Researcher: The target is a winged helix-turn-helix domain-containing protein from Nitrososphaerota incertae sedis.

Target sequence: MVDKETERRIIQIIKEYNTTSNGITKTEVARIFAERWSTSYTTIWDYIFDLIEIGKIELRKTKKKQSRLFLPE

Starting nanobody, numbered sequentially: QVKLEESGGGLVQAGGSLRLSCAASGRTDSIWMTGWFRQTPGKERELVAAIDYNNNDTHYADSVKGRFTISRDNAKSTVYLQMNSLKPEDTAVYYCAAYGDSDRKFYWGPGTQVTVSS

The two are predicted to dock like this:
């Protein structure tokens, strides 16, 4: 389960990178979050998967056969 | 619809190895990511390993890096978790979960018990 502040922080990172419609990889979100808030990398991956499961963020395939995170439309 | 069944759990001595299997059936061509999670009584479920089918990109929890390997057999719609150098702390129910395009949410298996004795 992800607390509201952690959810907000992850969504903000994704929003910063979605302005170009390219999305951001799971690994990059985790790296940025860990850097900004000194959180363990493993913990961030758990948060990302929890948010995908409850539908707050989406993982989509891109044209380059990469998976990237987006906000739901 | 996707149905998942885990297998390969059981009792093993510390230092030993097990290989878990997650067999998918149904609309398996829409699945493109699978993760292994584990849960002990009284604790929250935690991610162990995940594999993204697009690039075979993998992720591991820090507690299992170097000991566990996630892998995939495209032909059999099966994902494996090879668990080496097992510790009593690895004792848990292990769940696989699959993610795909049609539902954009995880499908979960019923779980398989792994018990590591000292």
């Amino acid at each position: 389960m992800v607390d509201k502040e952690t959810e907000r922080r992850i969504i903000q990172i994704i929003k910063e990178y979605n302005t170009t419609s390219n999305g951001i990889t799971k690994t990059e979100v985790a790296r940025i979050f860990a850097e900004r808030w000194s959180t363990s990398y493993t913990t961030i991956w758990d948060y990302i998967f929890d948010l995908i499961e409850i539908g707050k963020i989406e993982l989509r395939k891109t044209k380059k056969k990469q998976s990237r995170l987006f906000l739901p439309e | 619809q996707v149905k998942l069944e885990e297998s390969g759990g059981g009792l093993v001595q510390a230092g030993g190895s097990l290989r878990l299997s997650c067999a998918a059936s149904g609309r398996t061509d829409s699945i493109w990511m699978t993760g292994w999670f584990r849960q002990t009584p009284g604790k929250e479920r935690e991610l162990v390993a995940a594999i993204d089918y697009n690039n075979n990109d993998t992720h591991y929890a820090d507690s299992v890096k170097g000991r566990f390997t996630i892998s995939r057999d495209n032909a059999k719609s099966t994902v494996y978790l090879q668990m080496n150098s097992l510790k009593p702390e690895d004792t848990a129910v292990y769940y696989c979960a699959a993610y795909g395009d049609s539902d954009r949410k995880f499908y979960w298996g019923p779980g398989t018990q792994v018990t590591v004795s000292s």

Modeller: All structures and binding effects here are computed predictions rather than experimental results.

Researcher: What do the binder mutations D52G and H59F do in trial 1?

Modeller: The variant is predicted to bind worse than the starting design, which remains our reference, the best design so far. Binder Asp52, in CDR2, forms a salt bridge with target Lys26 and a hydrogen bond with target Ser67, while binder His59 rests against target Trp45. The variant has no reliable pose, so its contacts are unknown. Glycine lacks the carboxylate behind Asp52's bonds, which is a plausible cost.

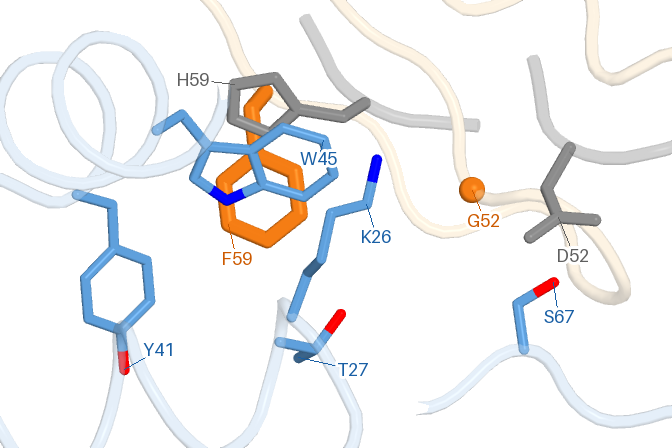
D52G and H59F near target Lys26, Trp45 and Ser67, with old side chains gray, new ones orange and target residues blue. Each close-up shows one of several predicted models, with close polar atoms joined by dashes; only those that persist from model to model count as bonds in the text.

Researcher: Trial 2 combines N55Y, D57N and Y99V.

Modeller: The predicted effect is negative. Binder Asn55 and Asp57 only graze the target, whereas Tyr99, in CDR3, lies against target Ile52 and Leu59 and hydrogen-bonds to the Leu59 backbone. Valine is shorter and has no hydroxyl, which may matter, though the variant cannot be placed confidently.

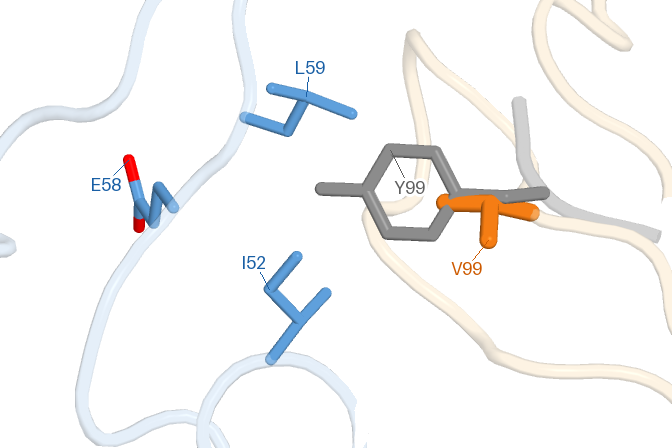
Y99V laid onto the reference pose, beside target Ile52, Glu58 and Leu59.

Researcher: And H59I with R104M in trial 3?

Modeller: They are predicted to weaken binding. The binder gives up the histidine ring against target Trp45 and the arginine that forms a salt bridge with target Glu58. Methionine removes a like charge near target Arg60, but any relief seems insufficient. The new contacts are uncertain.

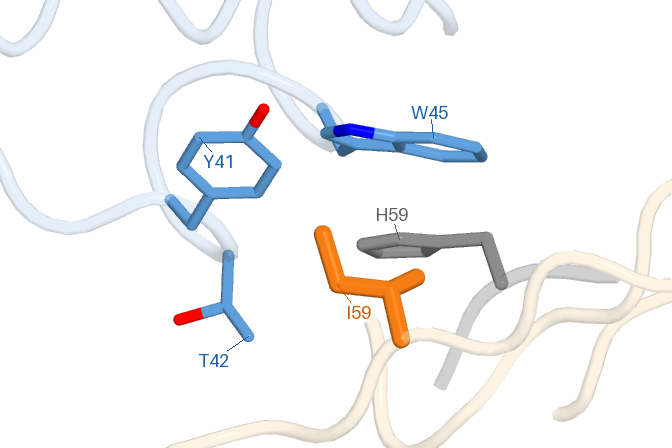
H59I with target Tyr41, Thr42 and Trp45.

Researcher: Trial 4 pairs N54L with Y99R.

Modeller: That is a predicted loss, without a dependable pose. Binder Asn54 touches target Lys61 and Lys65 and hydrogen-bonds to target Ser67, a bond leucine's side chain cannot make. Arginine at 99 would bring charge to the hydrophobic target pair Ile52 and Leu59, probably a poor match.

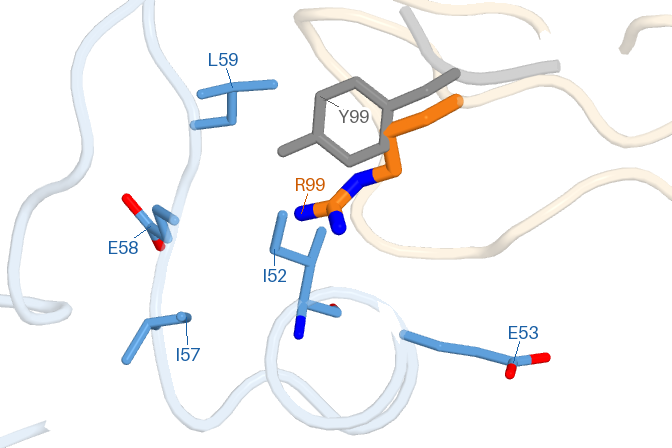
Y99R overlaid on the reference pose, near target Ile52, Glu53 and Leu59.

Researcher: What about W32I and M33L in trial 5?

Modeller: This design is predicted to bind better and becomes the reference. In CDR1, Trp32 spans target Leu59, Arg60, Lys61 and Ser67; the smaller Ile32 keeps Leu59 and Lys61. Binder Leu33 retains methionine's contacts with target Phe49 and Leu59 and adds Lys26.

Elsewhere, binder Phe37 reaches target Phe49, binder Arg45 forms a salt bridge with target Glu53, and binder Asn55 hydrogen-bonds to the target's Ser67 backbone. A less bulky loop may let the nanobody settle more closely, though neither mutation is tested alone.

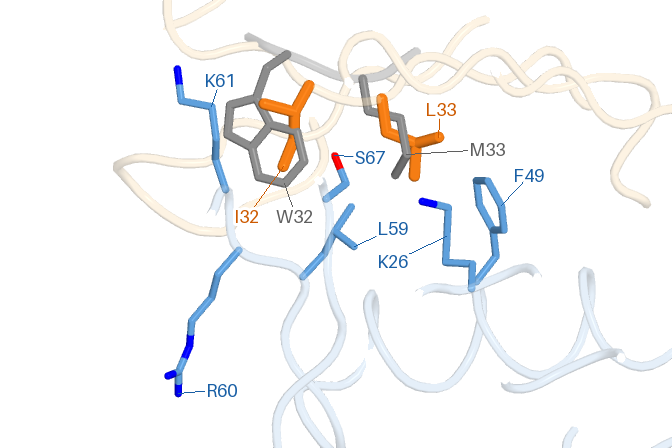
W32I and M33L among target Lys26, Phe49, Leu59 and Lys61.

Researcher: Trial 6 adds N55R, D57Q and Y99F to that reference.

Modeller: Together they are predicted to weaken binding. Binder Arg55 loses the bond to the target's Ser67 backbone, and Gln57 only brushes target Thr27, where aspartate makes a hydrogen bond. Phe99 still lies against target Ile52 and Leu59 but loses the backbone bond. Binder Asn54 also loses contacts, and new packing by binder Ala50 and Tyr53 apparently does not compensate.

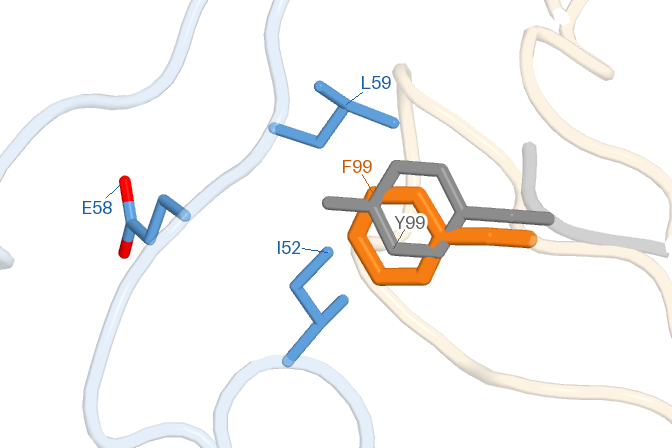
Y99F beside target Ile52, Glu58 and Leu59.

Researcher: How do D52N and Y99F fare in trial 7?

Modeller: They bring a large predicted loss. No trustworthy pose emerges, but the chemistry is suggestive: both preserve shape while removing a polar feature, the charge facing target Lys26 and the hydroxyl near target Leu59. Shape alone seems insufficient at one or both positions.

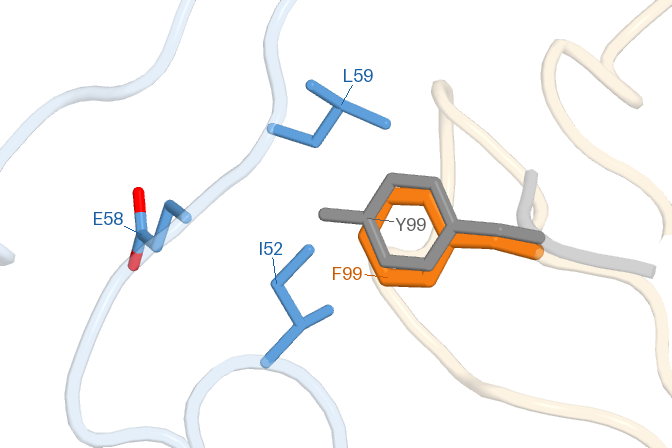
Y99F with target Ile52, Glu58 and Leu59.

Researcher: Trial 8 makes N54T and D57N.

Modeller: Predicted binding is about unchanged, so the reference stays. Binder Thr54 keeps target Gln66 but drops Lys61, Lys65 and the Ser67 hydrogen bond. Asn57 loses aspartate's bond to target Thr27, and binder Asn55 loses its backbone bond too. Either these bonds contribute little, or a new contact between binder Glu44 and target Met1 offsets them.

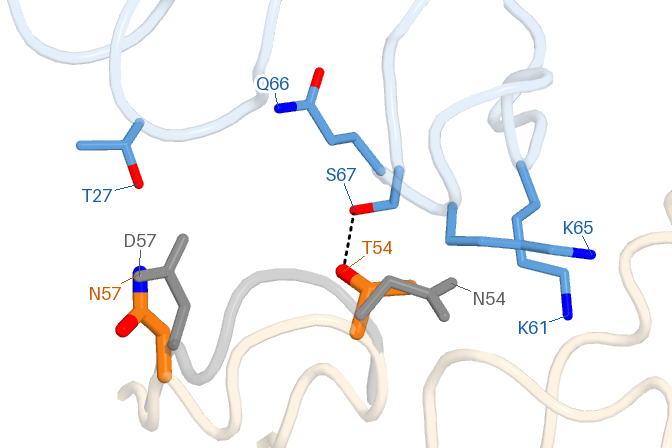
N54T and D57N near target Thr27, Lys61, Gln66 and Ser67.

Researcher: And I32V, L33Y and D101N in trial 9?

Modeller: The variant is predicted to bind far worse. In the reference, Ile32 touches target Leu59 and Lys61, Leu33 fits among target Lys26, Phe49 and Leu59, and Asp101 hydrogen-bonds to the target's Lys61 backbone. Tyrosine may crowd position 33, but with no reliable pose the cause stays open.

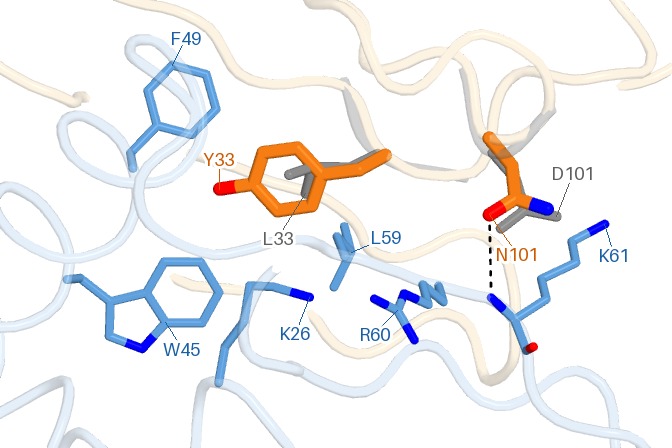
L33Y and D101N with target Lys26, Phe49, Leu59 and Lys61.

Researcher: Trial 10 introduces A50M, D52Q and H59V.

Modeller: The predicted effect is negative, and the binding geometry is unresolved. Methionine adds bulk where binder Ala50 meets target Phe49, glutamine cannot keep the salt bridge to target Lys26, and valine has less reach than histidine toward target Thr42 and Trp45. Any of these could contribute.

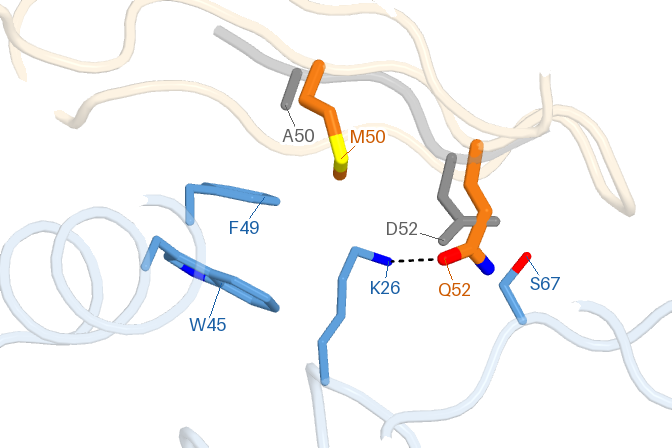
A50M and D52Q near target Lys26, Trp45, Phe49 and Ser67.

Researcher: What comes of D52L, H59V and R104E in trial 11?

Modeller: A large predicted loss, again with uncertain placement. Beyond shortening the side chain facing target Trp45, these remove the salt-bridge partners of target Lys26 and Glu58. Binder Glu104 might suit target Arg60, but it could also repel neighbouring Glu58.

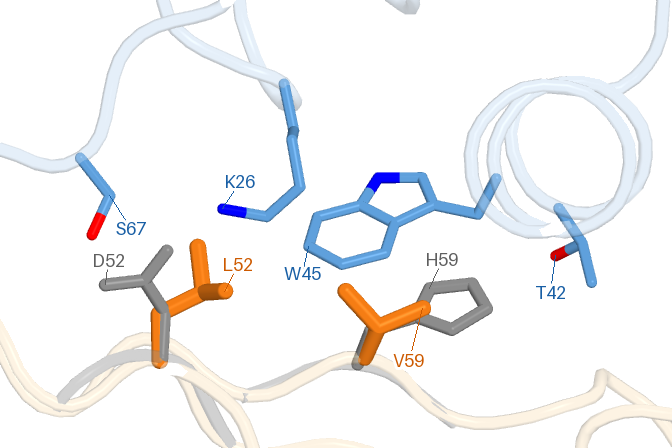
D52L and H59V laid onto the reference pose, with target Lys26, Thr42, Trp45 and Ser67.

Researcher: Trial 12 pairs N54V with F106L.

Modeller: This is a large predicted gain, and both mutations join the reference. Binder Val54 gives up asparagine's hydrogen bond yet nestles against target Lys61, Lys65, Gln66 and Ser67; even polar residues offer carbon surfaces for packing. In CDR3, Leu106 keeps phenylalanine's contacts with target Phe49 and Glu53 but leaves Ile52.

Binder Leu47 now meets target Asp46, while binder Ala50 and Asp57 reach target Trp45. That suggests a better overall fit, with the credit belonging to the pair.

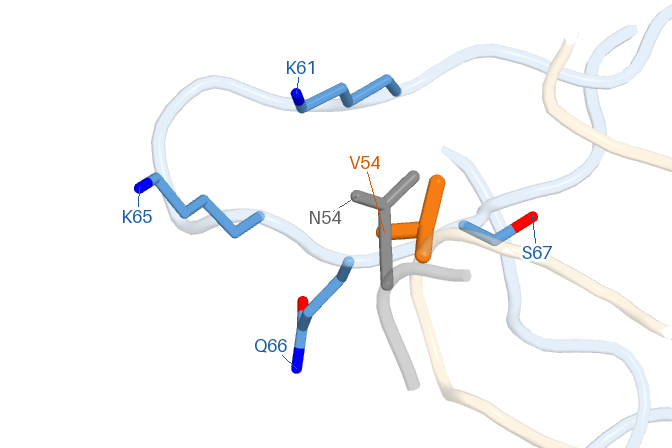
N54V among target Lys61, Lys65, Gln66 and Ser67.

Researcher: How about I32E and V54I in trial 13?

Modeller: They are predicted to weaken binding greatly. Binder Glu32 keeps target Leu59 and trades Arg60 contact for a hydrogen bond to Ser67, while Ile54 loses target Lys65. Despite some new contacts elsewhere, binder Asp52 and Asp101 lose their hydrogen bonds. A charge beside hydrophobic target Leu59, or extra bulk at 54, may disturb the fit.

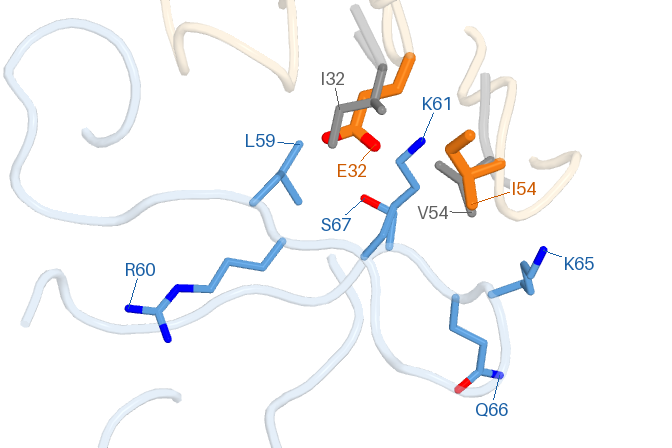
I32E and V54I near target Leu59, Arg60, Lys65 and Ser67.

Researcher: Trial 14 makes V54F and D101L.

Modeller: The predicted effect is strongly negative. Binder Phe54 touches the same residues as valine, while Leu101 lies against target Arg60 and Lys61 without aspartate's backbone hydrogen bond. Binder Asn55 loses its bond to target Ser67, and binder Asp57 leaves target Trp45. Other contacts appear, so these changes do not clearly explain the size of the loss.

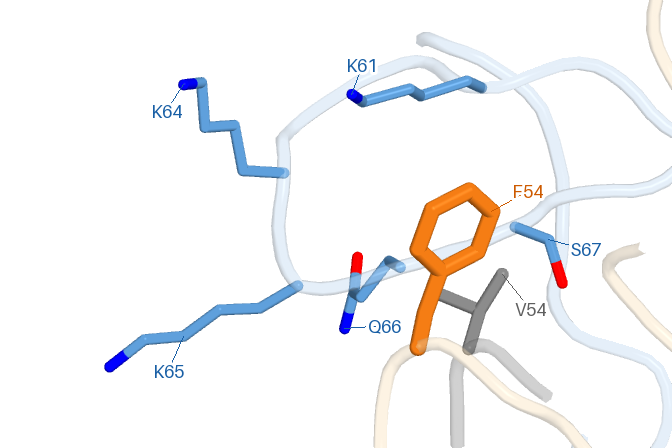
V54F with target Lys61, Lys65, Gln66 and Ser67.

Researcher: And Y99Q, D101Y and L106P in trial 15?

Modeller: That design is predicted to bind much worse and cannot be positioned reliably. CDR3 loses the ring against target Ile52 and Leu59, the aspartate bonded to target Lys61, and the leucine against target Phe49 and Glu53. Proline may also distort the loop.

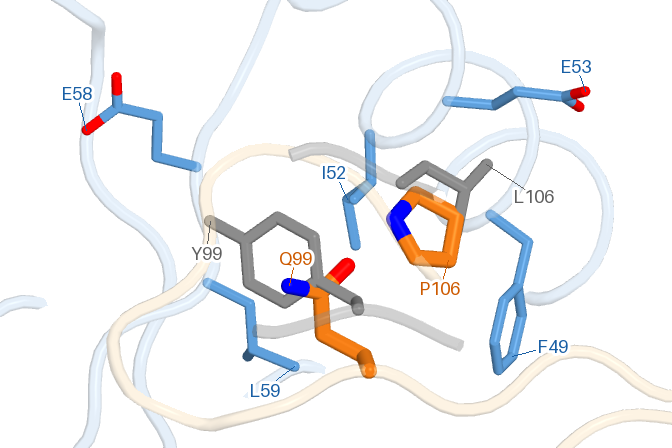
Y99Q and L106P near target Phe49, Ile52, Glu53 and Leu59.

Researcher: Trial 16 combines N55D, N56G and R104K.

Modeller: These are predicted to strengthen binding and are carried forward. Binder Asp55 exchanges asparagine's contacts with target Ser67 for a salt bridge to target Lys26, joining binder Asp52 there. Position 56 makes no stable contact before or after. Lys104 stays against target Glu58 and near the like charge of Arg60, but loses arginine's salt bridge. The new charge pair may help, as may glycine's flexibility, but their effects are not separated.

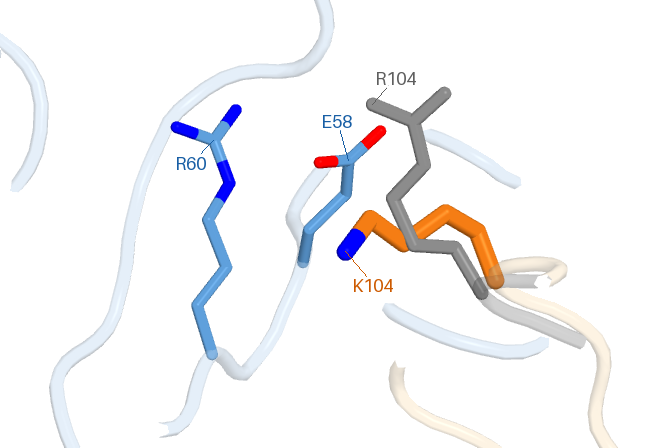
R104K beside target Glu58 and Arg60.

Researcher: Which design is best overall?

Modeller: The one from trial 16, carrying W32I, M33L, N54V, N55D, N56G, R104K and F106L. It is predicted to bind far better than the start, with a confidently modelled interface.

Final sequence: QVKLEESGGGLVQAGGSLRLSCAASGRTDSIILTGWFRQTPGKERELVAAIDYVDGDTHYADSVKGRFTISRDNAKSTVYLQMNSLKPEDTAVYYCAAYGDSDKKLYWGPGTQVTVSS

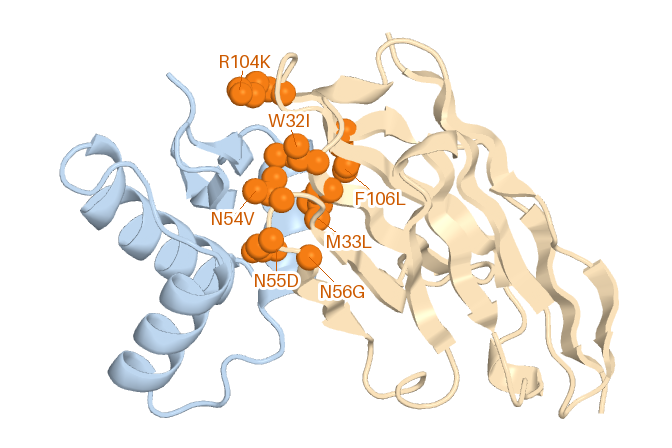
The final complex, with the target pale blue, the binder pale orange and side chains that differ from the start as orange spheres.

Researcher: What does this target want from a binder?

Modeller: The predictions favor compact hydrophobic side chains: binder Ile32, Leu33, Ala50 and Leu106 over the target surface formed by Trp45, Phe49 and Leu59, and binder Val54 against target Lys61 and Lys65 to Ser67. Binder Phe37, Leu47 and His59 extend that packing.

Around it, they favor aspartates at 52 and 55 facing target Lys26, Tyr99 and Asp101 bonding to the target backbone, and a positive side chain at 104 beside target Glu58. Framework Arg45 and Trp108 engage target Glu53.

They disfavor designs that replace binder Asp52, His59, Tyr99 or Asp101, put an acid at 32 or 104, or place a large ring at 33 or 54. Every trial combines mutations, so these preferences for individual positions remain inferences.